# Reading the interface between a minibinder and a PqqD family protein

The target is a PqqD family protein, or possibly one domain of it, from an Elusimicrobiota bacterium. Its binding site lies mostly on strands, where hydrophobic side chains sit among charged ones.

Target sequence: MIYNQGMGYKPKKGLAHREIDGSVYIVDAAGSRLHRLNGTGSFIWKNLASGKTPGSIAAALRKEFEVSGEEASADTEDFIRELEKAGLVEEK

Starting binder sequence: NNVMSEESLDKFLKEARELIEKGKGKEALIKALEYVFEFLKELKGKAPKEFLKRVRKILKEVFEELKKEGFKEEVEEVGGIIMVILAKI

Predicted complex (target, then binder):
């Protein structure tokens, strides 16, 4: 889990992103990449973009998708790590 | 099968235009985005320059048609940057 020290993540500046038919598409011109997010990934991304912390996102994910707290935390952490590796988010 | 082939590109164009003709512009937009997604995913090095020119031309044509079908905001937001990406590679 990402440390809960007031750290947050936000979408990197300069990305274009839009939800189309339930899936978020992220266009990264600098990396010459297009990313397509699945349902849970799209949910997490939208909450990151609105300024929510990873812990708050995991709590919301648990409720929205009726998954265990452990699964919600792991999914949120893994997804944010993937976004960071892809250069799509940055620490605040 | 091979998204890096002229056959795959021609199939994409035909299917996208059929969807637009049937009033299924959203589906055509999704198909274009999925085509670009697979194209960029499979690109390990450089594609032939002539093939890239054709890919850019066809995507531009499809995006322009989608603007007329009510998807101007979607096309300007994501399509424009996709065209920039395709020009860089």
């Amino acid at each position: 889990m990402i440390y809960n020290q007031g750290m947050g993540y936000k979408p990197k500046k300069g990305l274009a992103h839009r939800e189309i038919d339930g899936s978020v598409y992220i266009v990264d011109a600098a990396g010459s990449r297009l990313h397509r997010l699945n349902g849970t990934g799209s949910f997490i991304w939208k909450n990151l973009a609105s300024g929510k912390t990873p812990g708050s996102i995991a709590a919301a994910l648990r409720k929205e998708f009726e998954v265990s707290g452990e699964e919600a935390s792991a999914d949120t952490e893994d997804f944010i790590r993937e976004l960071e590796k892809a250069g799509l988010v940055e620490e605040k | 099968n091979n998204v890096m082939s002229e056959e795959s590109l021609d199939k994409f164009l035909k299917e996208a235009r059929e969807l637009i003709e049937k009033g299924k512009g959203k589906e055509a937009l999704i198909k274009a985005l999925e085509y670009v997604f697979e194209f960029l995913k499979e690109l390990k090095g450089k594609a032939p320059k002539e093939f890239l020119k054709r890919v850019r031309k066809i995507l531009k044509e499809v995006f322009e048609e989608l603007k007329k079908e009510g998807f101007k905001e979607e096309v300007e937001e994501v399509g424009g940057i996709i065209m920039v990406i395709l020009a860089k590679i």

The 89-residue binder uses its second and fourth helices to cover the target's I20, Y25, V27 and L34, and forms salt bridges with the target's R18, D21 and R36. Every structure, gain, loss and neutral effect described here is a computational estimate, not a measurement.

## L33R

Problem: Categorise L33R: affinity-enhancing, affinity-reducing or affinity-neutral.

Solution: Predicted to be affinity-reducing. In the starting design, binder L33 on helix 2 rests against target Y25. The mutant has no reliable docking position, plausibly because arginine brings a charge into a hydrophobic contact.

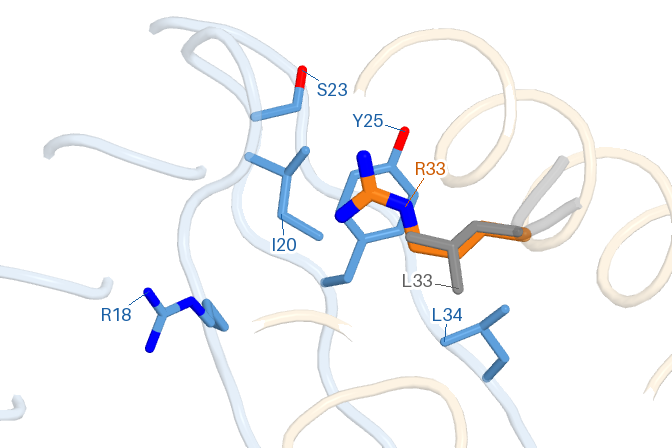
L33R overlaid on the earlier pose near target I20, Y25 and L34, with the old side chain gray, the new one orange and target residues blue. Throughout, dashed lines are the polar contacts of just the one model drawn; only those that persist from model to model count as bonds in the text.

## I85N

Problem: Label the I85N mutant as a gain, a loss or neutral for binding.

Solution: A predicted loss. Binder I85 on helix 4 lies against target A29 and S32, whereas the mutant's placement is uncertain. Polar asparagine is probably a poor substitute for isoleucine's nonpolar surface.

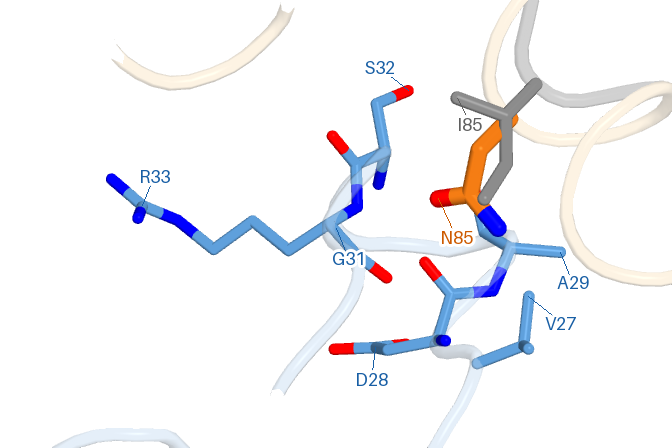
I85N overlaid on the earlier pose near target V27, A29 and S32.

## E34F

Problem: Characterise the effect of E34F on binding.

Solution: Unfavourable: binding is predicted to suffer. Binder E34 on helix 2 hydrogen-bonds to target Y25 and forms a salt bridge with target R36. Phenylalanine can do neither, which may be why no dependable complex emerges.

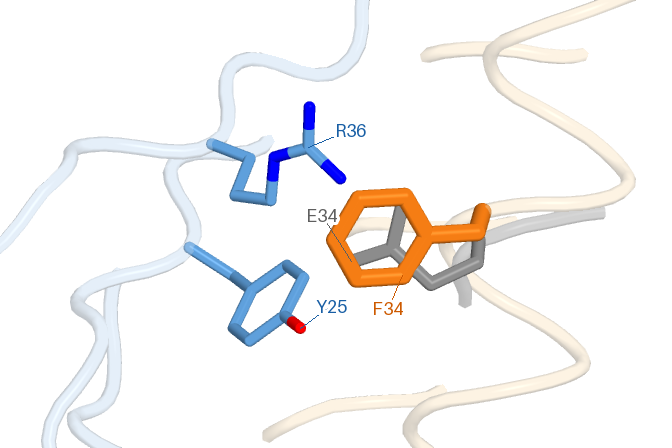
E34F overlaid on the earlier pose beside target Y25 and R36.

## L33W

Problem: Does L33W undermine the best design so far, build on it or keep pace?

Solution: It undermines predicted binding. Binder leucine's contact with target Y25 gives way to an unresolved binding mode. Tryptophan is hydrophobic, but its rigid double ring may be too bulky here.

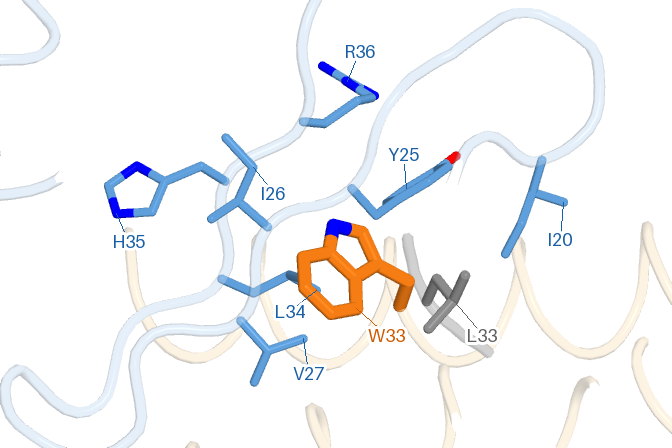
L33W overlaid on the earlier pose near target Y25, V27 and L34.

## I30Q

Problem: Evaluate I30Q: better binder, worse binder or equivalent?

Solution: A worse binder, by prediction. Binder I30 on helix 2 touches target I20 and D21, and the mutant cannot be placed with certainty. Glutamine's amide likely suits target I20 less well than a hydrocarbon does.

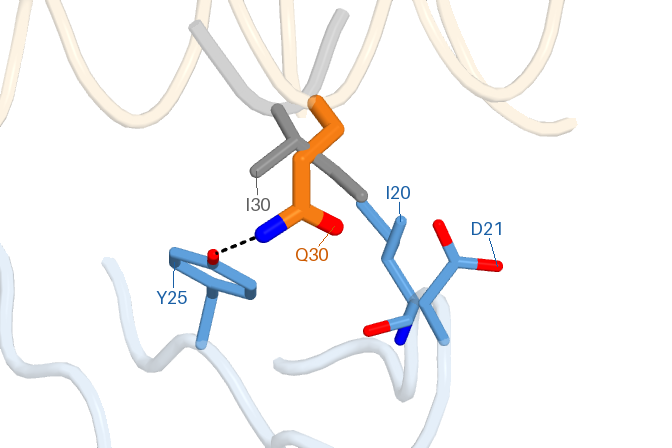
I30Q beside target I20, D21 and Y25.

## L40N

Problem: A basic question: what does L40N do to affinity?

Solution: It reduces predicted affinity. Binder L40 on helix 2 leans on target R33, while the mutant finds no convincing pose. Arginine's stem offers nonpolar surface, which shorter, polar asparagine probably covers poorly.

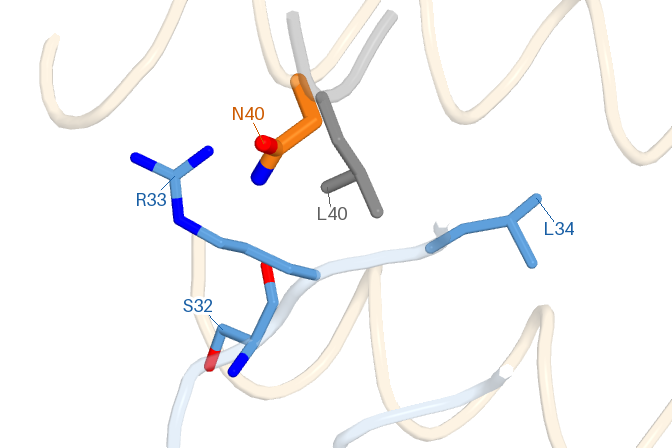
L40N overlaid on the earlier pose near target S32, R33 and L34.

## E73L

Problem: Is E73L affinity-enhancing, affinity-reducing or affinity-neutral?

Solution: Affinity-reducing in the model. Binder E73 on helix 4 joins its neighbours E74 and E77 in salt bridges to target R18. Leucine removes part of that negative charge, a likely reason the docking becomes doubtful. The starting design remains the best so far.

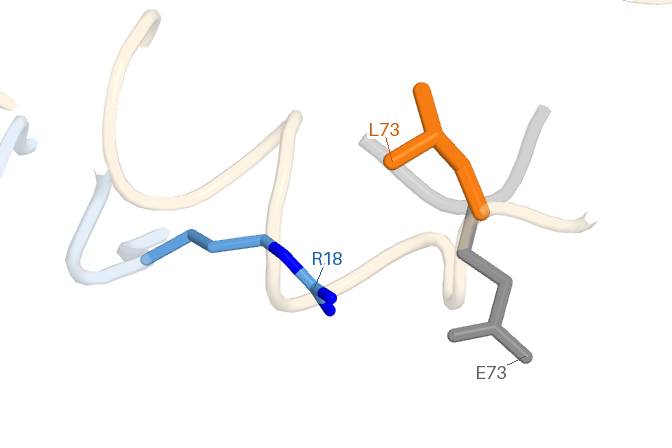
E73L overlaid on the earlier pose beside target R18.

## F37A

Problem: Label F37A as a gain, a loss or neutral for binding.

Solution: A large predicted gain. At binder position 37 on helix 2, alanine still touches target L34, as phenylalanine does. Binder I82 now reaches that leucine too, and the backbone of binder L40 hydrogen-bonds to target R33. Removing the ring may let the helices settle more snugly. F37A is carried forward.

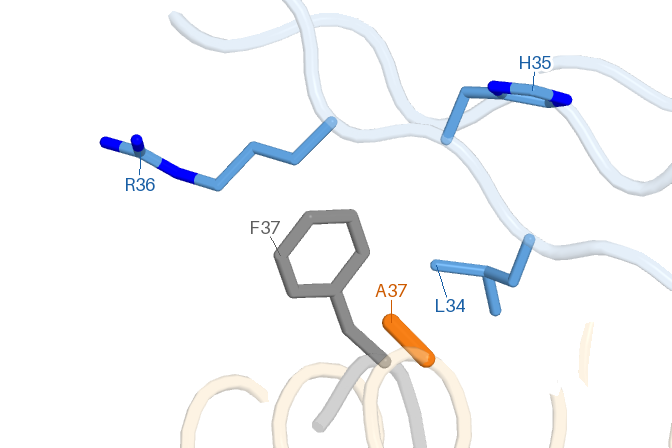
F37A beside target L34, H35 and R36.

## I81A

Problem: Characterise the effect of adding I81A.

Solution: Favourable: computed binding improves. Binder position 81 on helix 4 contacts target V27 with either side chain. Binder V78 gains contact with target H17, and binder K88 hydrogen-bonds to the backbone of target A30, although the backbone bond from binder L40 to target R33 disappears. The smaller residue may allow helix 4 to seat better. F37A+I81A becomes the best design so far.

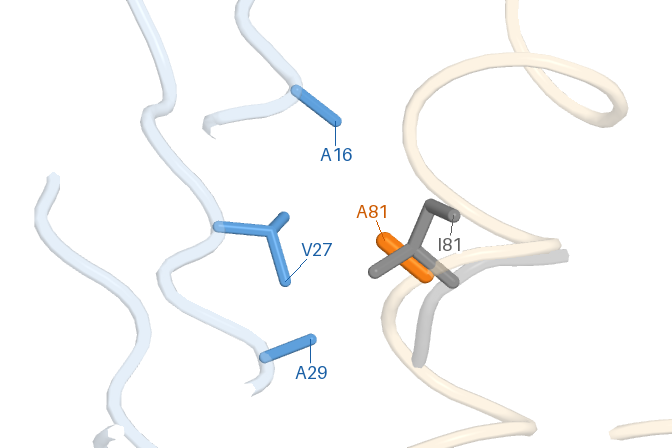
I81A beside target A16, V27 and A29.

## E74R

Problem: Does E74R build on the best design so far, undermine it or keep pace?

Solution: It undermines modelled binding. Binder E74 on helix 4 touches target I20 and forms a salt bridge with target R18. Arginine loses both interactions and lies against target R18, where the like charges presumably repel.

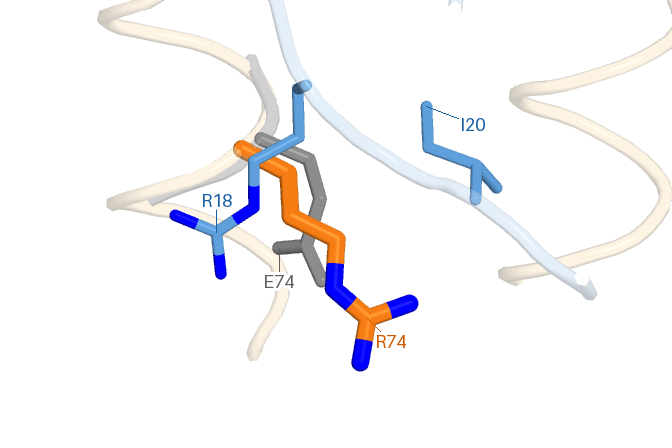
E74R beside target R18 and I20.

## K26R

Problem: Evaluate K26R: better binder, worse binder or equivalent?

Solution: About equivalent in predicted binding. Binder K26 on helix 2 forms a salt bridge with target D21. Arginine keeps the contact without the bridge, and binder V78 picks up target A16. The bridge seems to contribute little, and lysine stays.

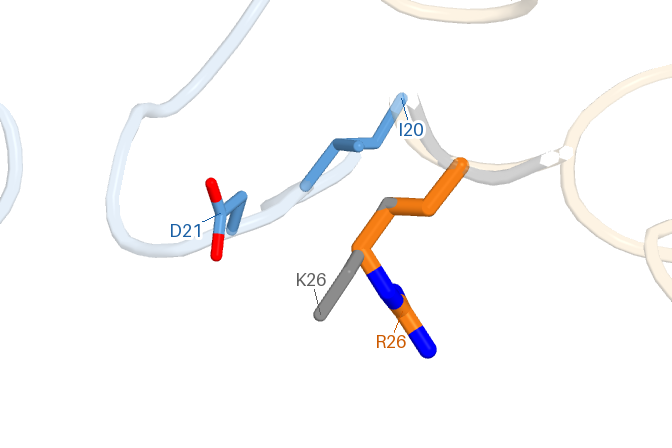
K26R beside target I20 and D21.

## L33M

Problem: Put simply, what does L33M do to affinity?

Solution: It leaves predicted affinity about the same. Methionine preserves binder leucine's contact with target Y25. Binder V78 gains target A16, while binder A37 loses target L34. Unlike arginine or tryptophan, which were tried on the starting design, methionine is both nonpolar and slender, which may explain the tolerance. Leucine is retained.

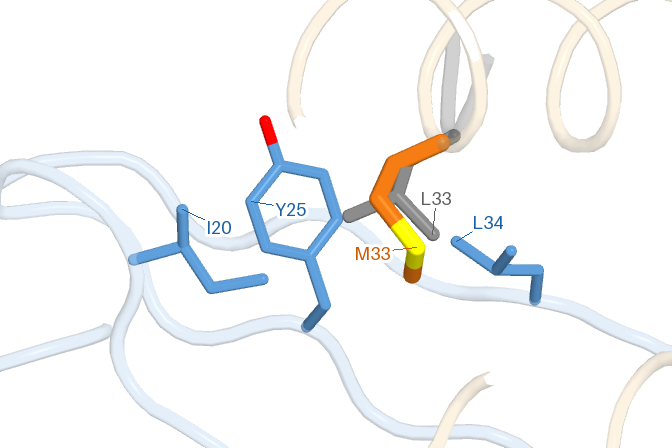
L33M beside target I20, Y25 and L34.

## I82M

Problem: Categorise I82M: affinity-enhancing, affinity-reducing or affinity-neutral.

Solution: Predicted to be strongly affinity-reducing. Binder position 82 on helix 4 touches target V27 and L34 before and after, and binder V78 gains target A16. On helix 2, however, binder V36 loses target L34 and binder L40 loses target R33. Methionine's longer reach may nudge that helix away.

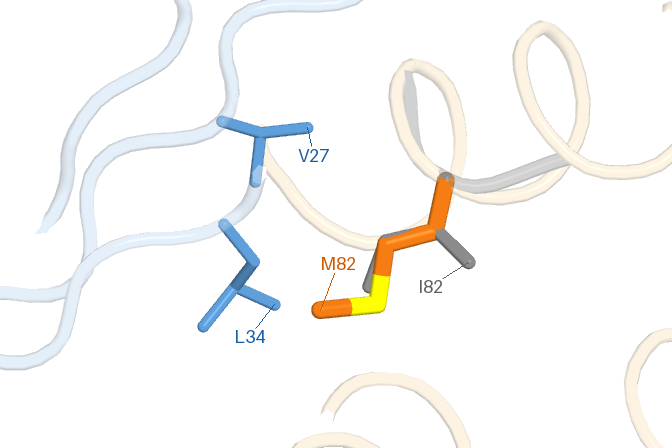
I82M beside target V27 and L34.

## K26E

Problem: Label the K26E mutant as a gain, a loss or neutral for binding.

Solution: Roughly neutral, as computed. Glutamate still touches target D21, but the salt bridge becomes a meeting of like charges. Binder V78 again gains target A16. Taken with K26R, this suggests that charge matters little here. The mutation is not kept.

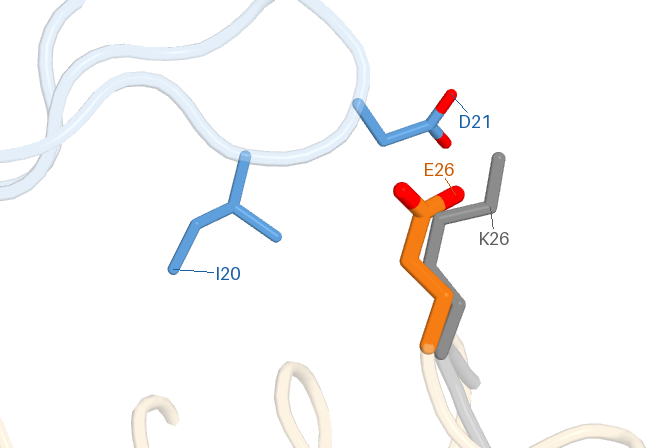
K26E beside target I20 and D21.

## E73L on F37A+I81A

Problem: Characterise the effect of E73L in this background.

Solution: Very unfavourable: predicted binding suffers greatly. The salt bridge from binder E73 to target R18 is removed, and again no trustworthy pose results. The alanine mutations apparently cannot compensate for the missing charge.

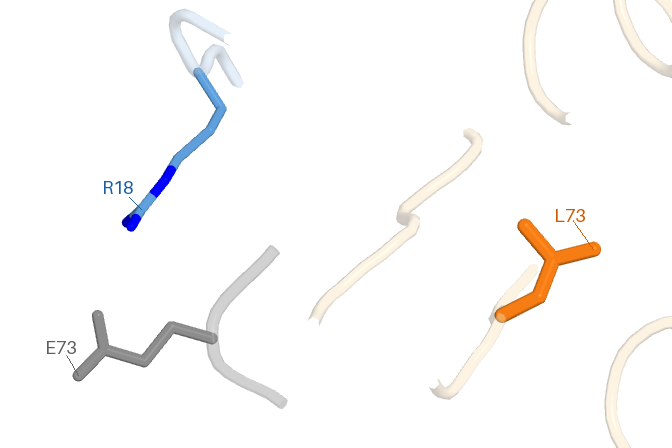
E73L overlaid on the earlier design's pose next to target R18.

## I89D

Problem: Does I89D undermine the best design so far, build on it or keep pace?

Solution: It keeps pace in predicted binding. Binder I89, in the terminal loop, only grazes target S32, and aspartate makes no lasting contact. There seems to be little to lose here, and isoleucine stays.

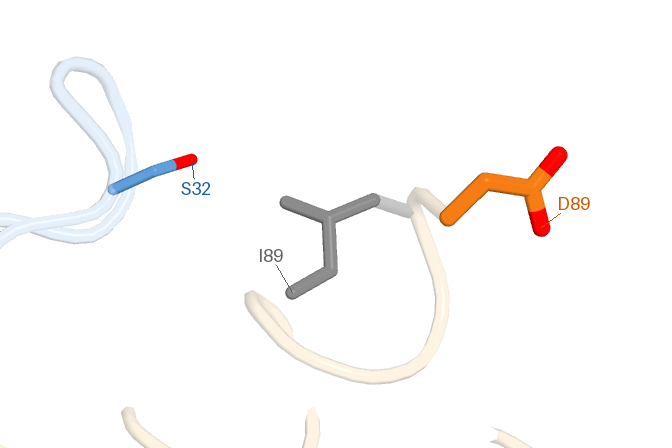
I89D near target S32.

## V36Y

Problem: Evaluate V36Y: better binder, worse binder or equivalent?

Solution: Predicted to be a far worse binder. Binder V36 on helix 2 sits against target L34, which tyrosine only brushes. Binder E77 gains target A16, but binder E74 loses its salt bridge to target R18, binder I82 loses target L34, and binder K88 loses its bond to the target A30 backbone. The large ring probably shifts the whole interface.

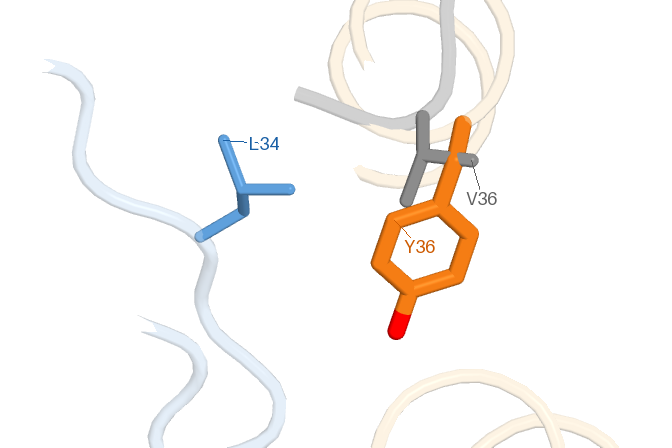
V36Y beside target L34.

## What the target wants from a binder

The best design overall is F37A+I81A, predicted to bind far better than the start, with a confidently modelled interface.

Final binder sequence: NNVMSEESLDKFLKEARELIEKGKGKEALIKALEYVAEFLKELKGKAPKEFLKRVRKILKEVFEELKKEGFKEEVEEVGGAIMVILAKI

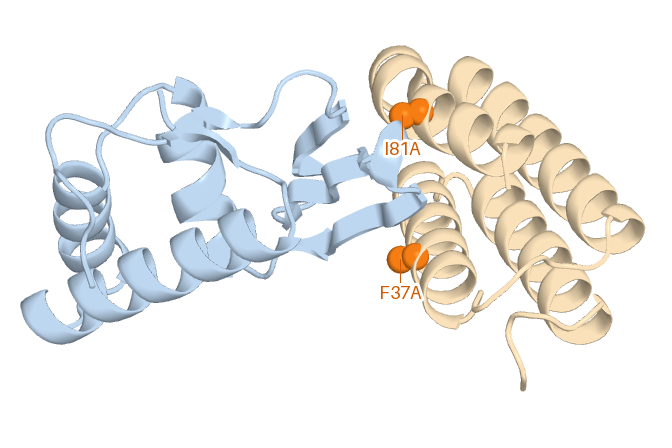
The final complex, with the target pale blue, the binder pale orange and the F37A+I81A side chains as orange spheres.

The predictions favor a close-fitting hydrophobic face. On the binder, that means alanine at 37 and 81, facing target L34 and V27, with compact, branched V36 and I82 nearby. Binder position 33 suits leucine or methionine against target Y25. Binder I30, L40 and I85 are best kept nonpolar, covering target I20, R33 and A29 respectively.

They also favor acidic partners for the target's arginines: binder E73, E74 and E77 around R18, and binder E34 at R36, although E77 is untested by mutation. Binder K88, also untested, hydrogen-bonds to target S32 and the backbone of target A29 and A30. Binder positions 26 and 89 tolerate the changes tried.

The changes to avoid, by these predictions, are extra bulk or length at binder 33, 36 and 82, polar replacements within the hydrophobic face, and loss or reversal of the negative charges facing target R18 and R36.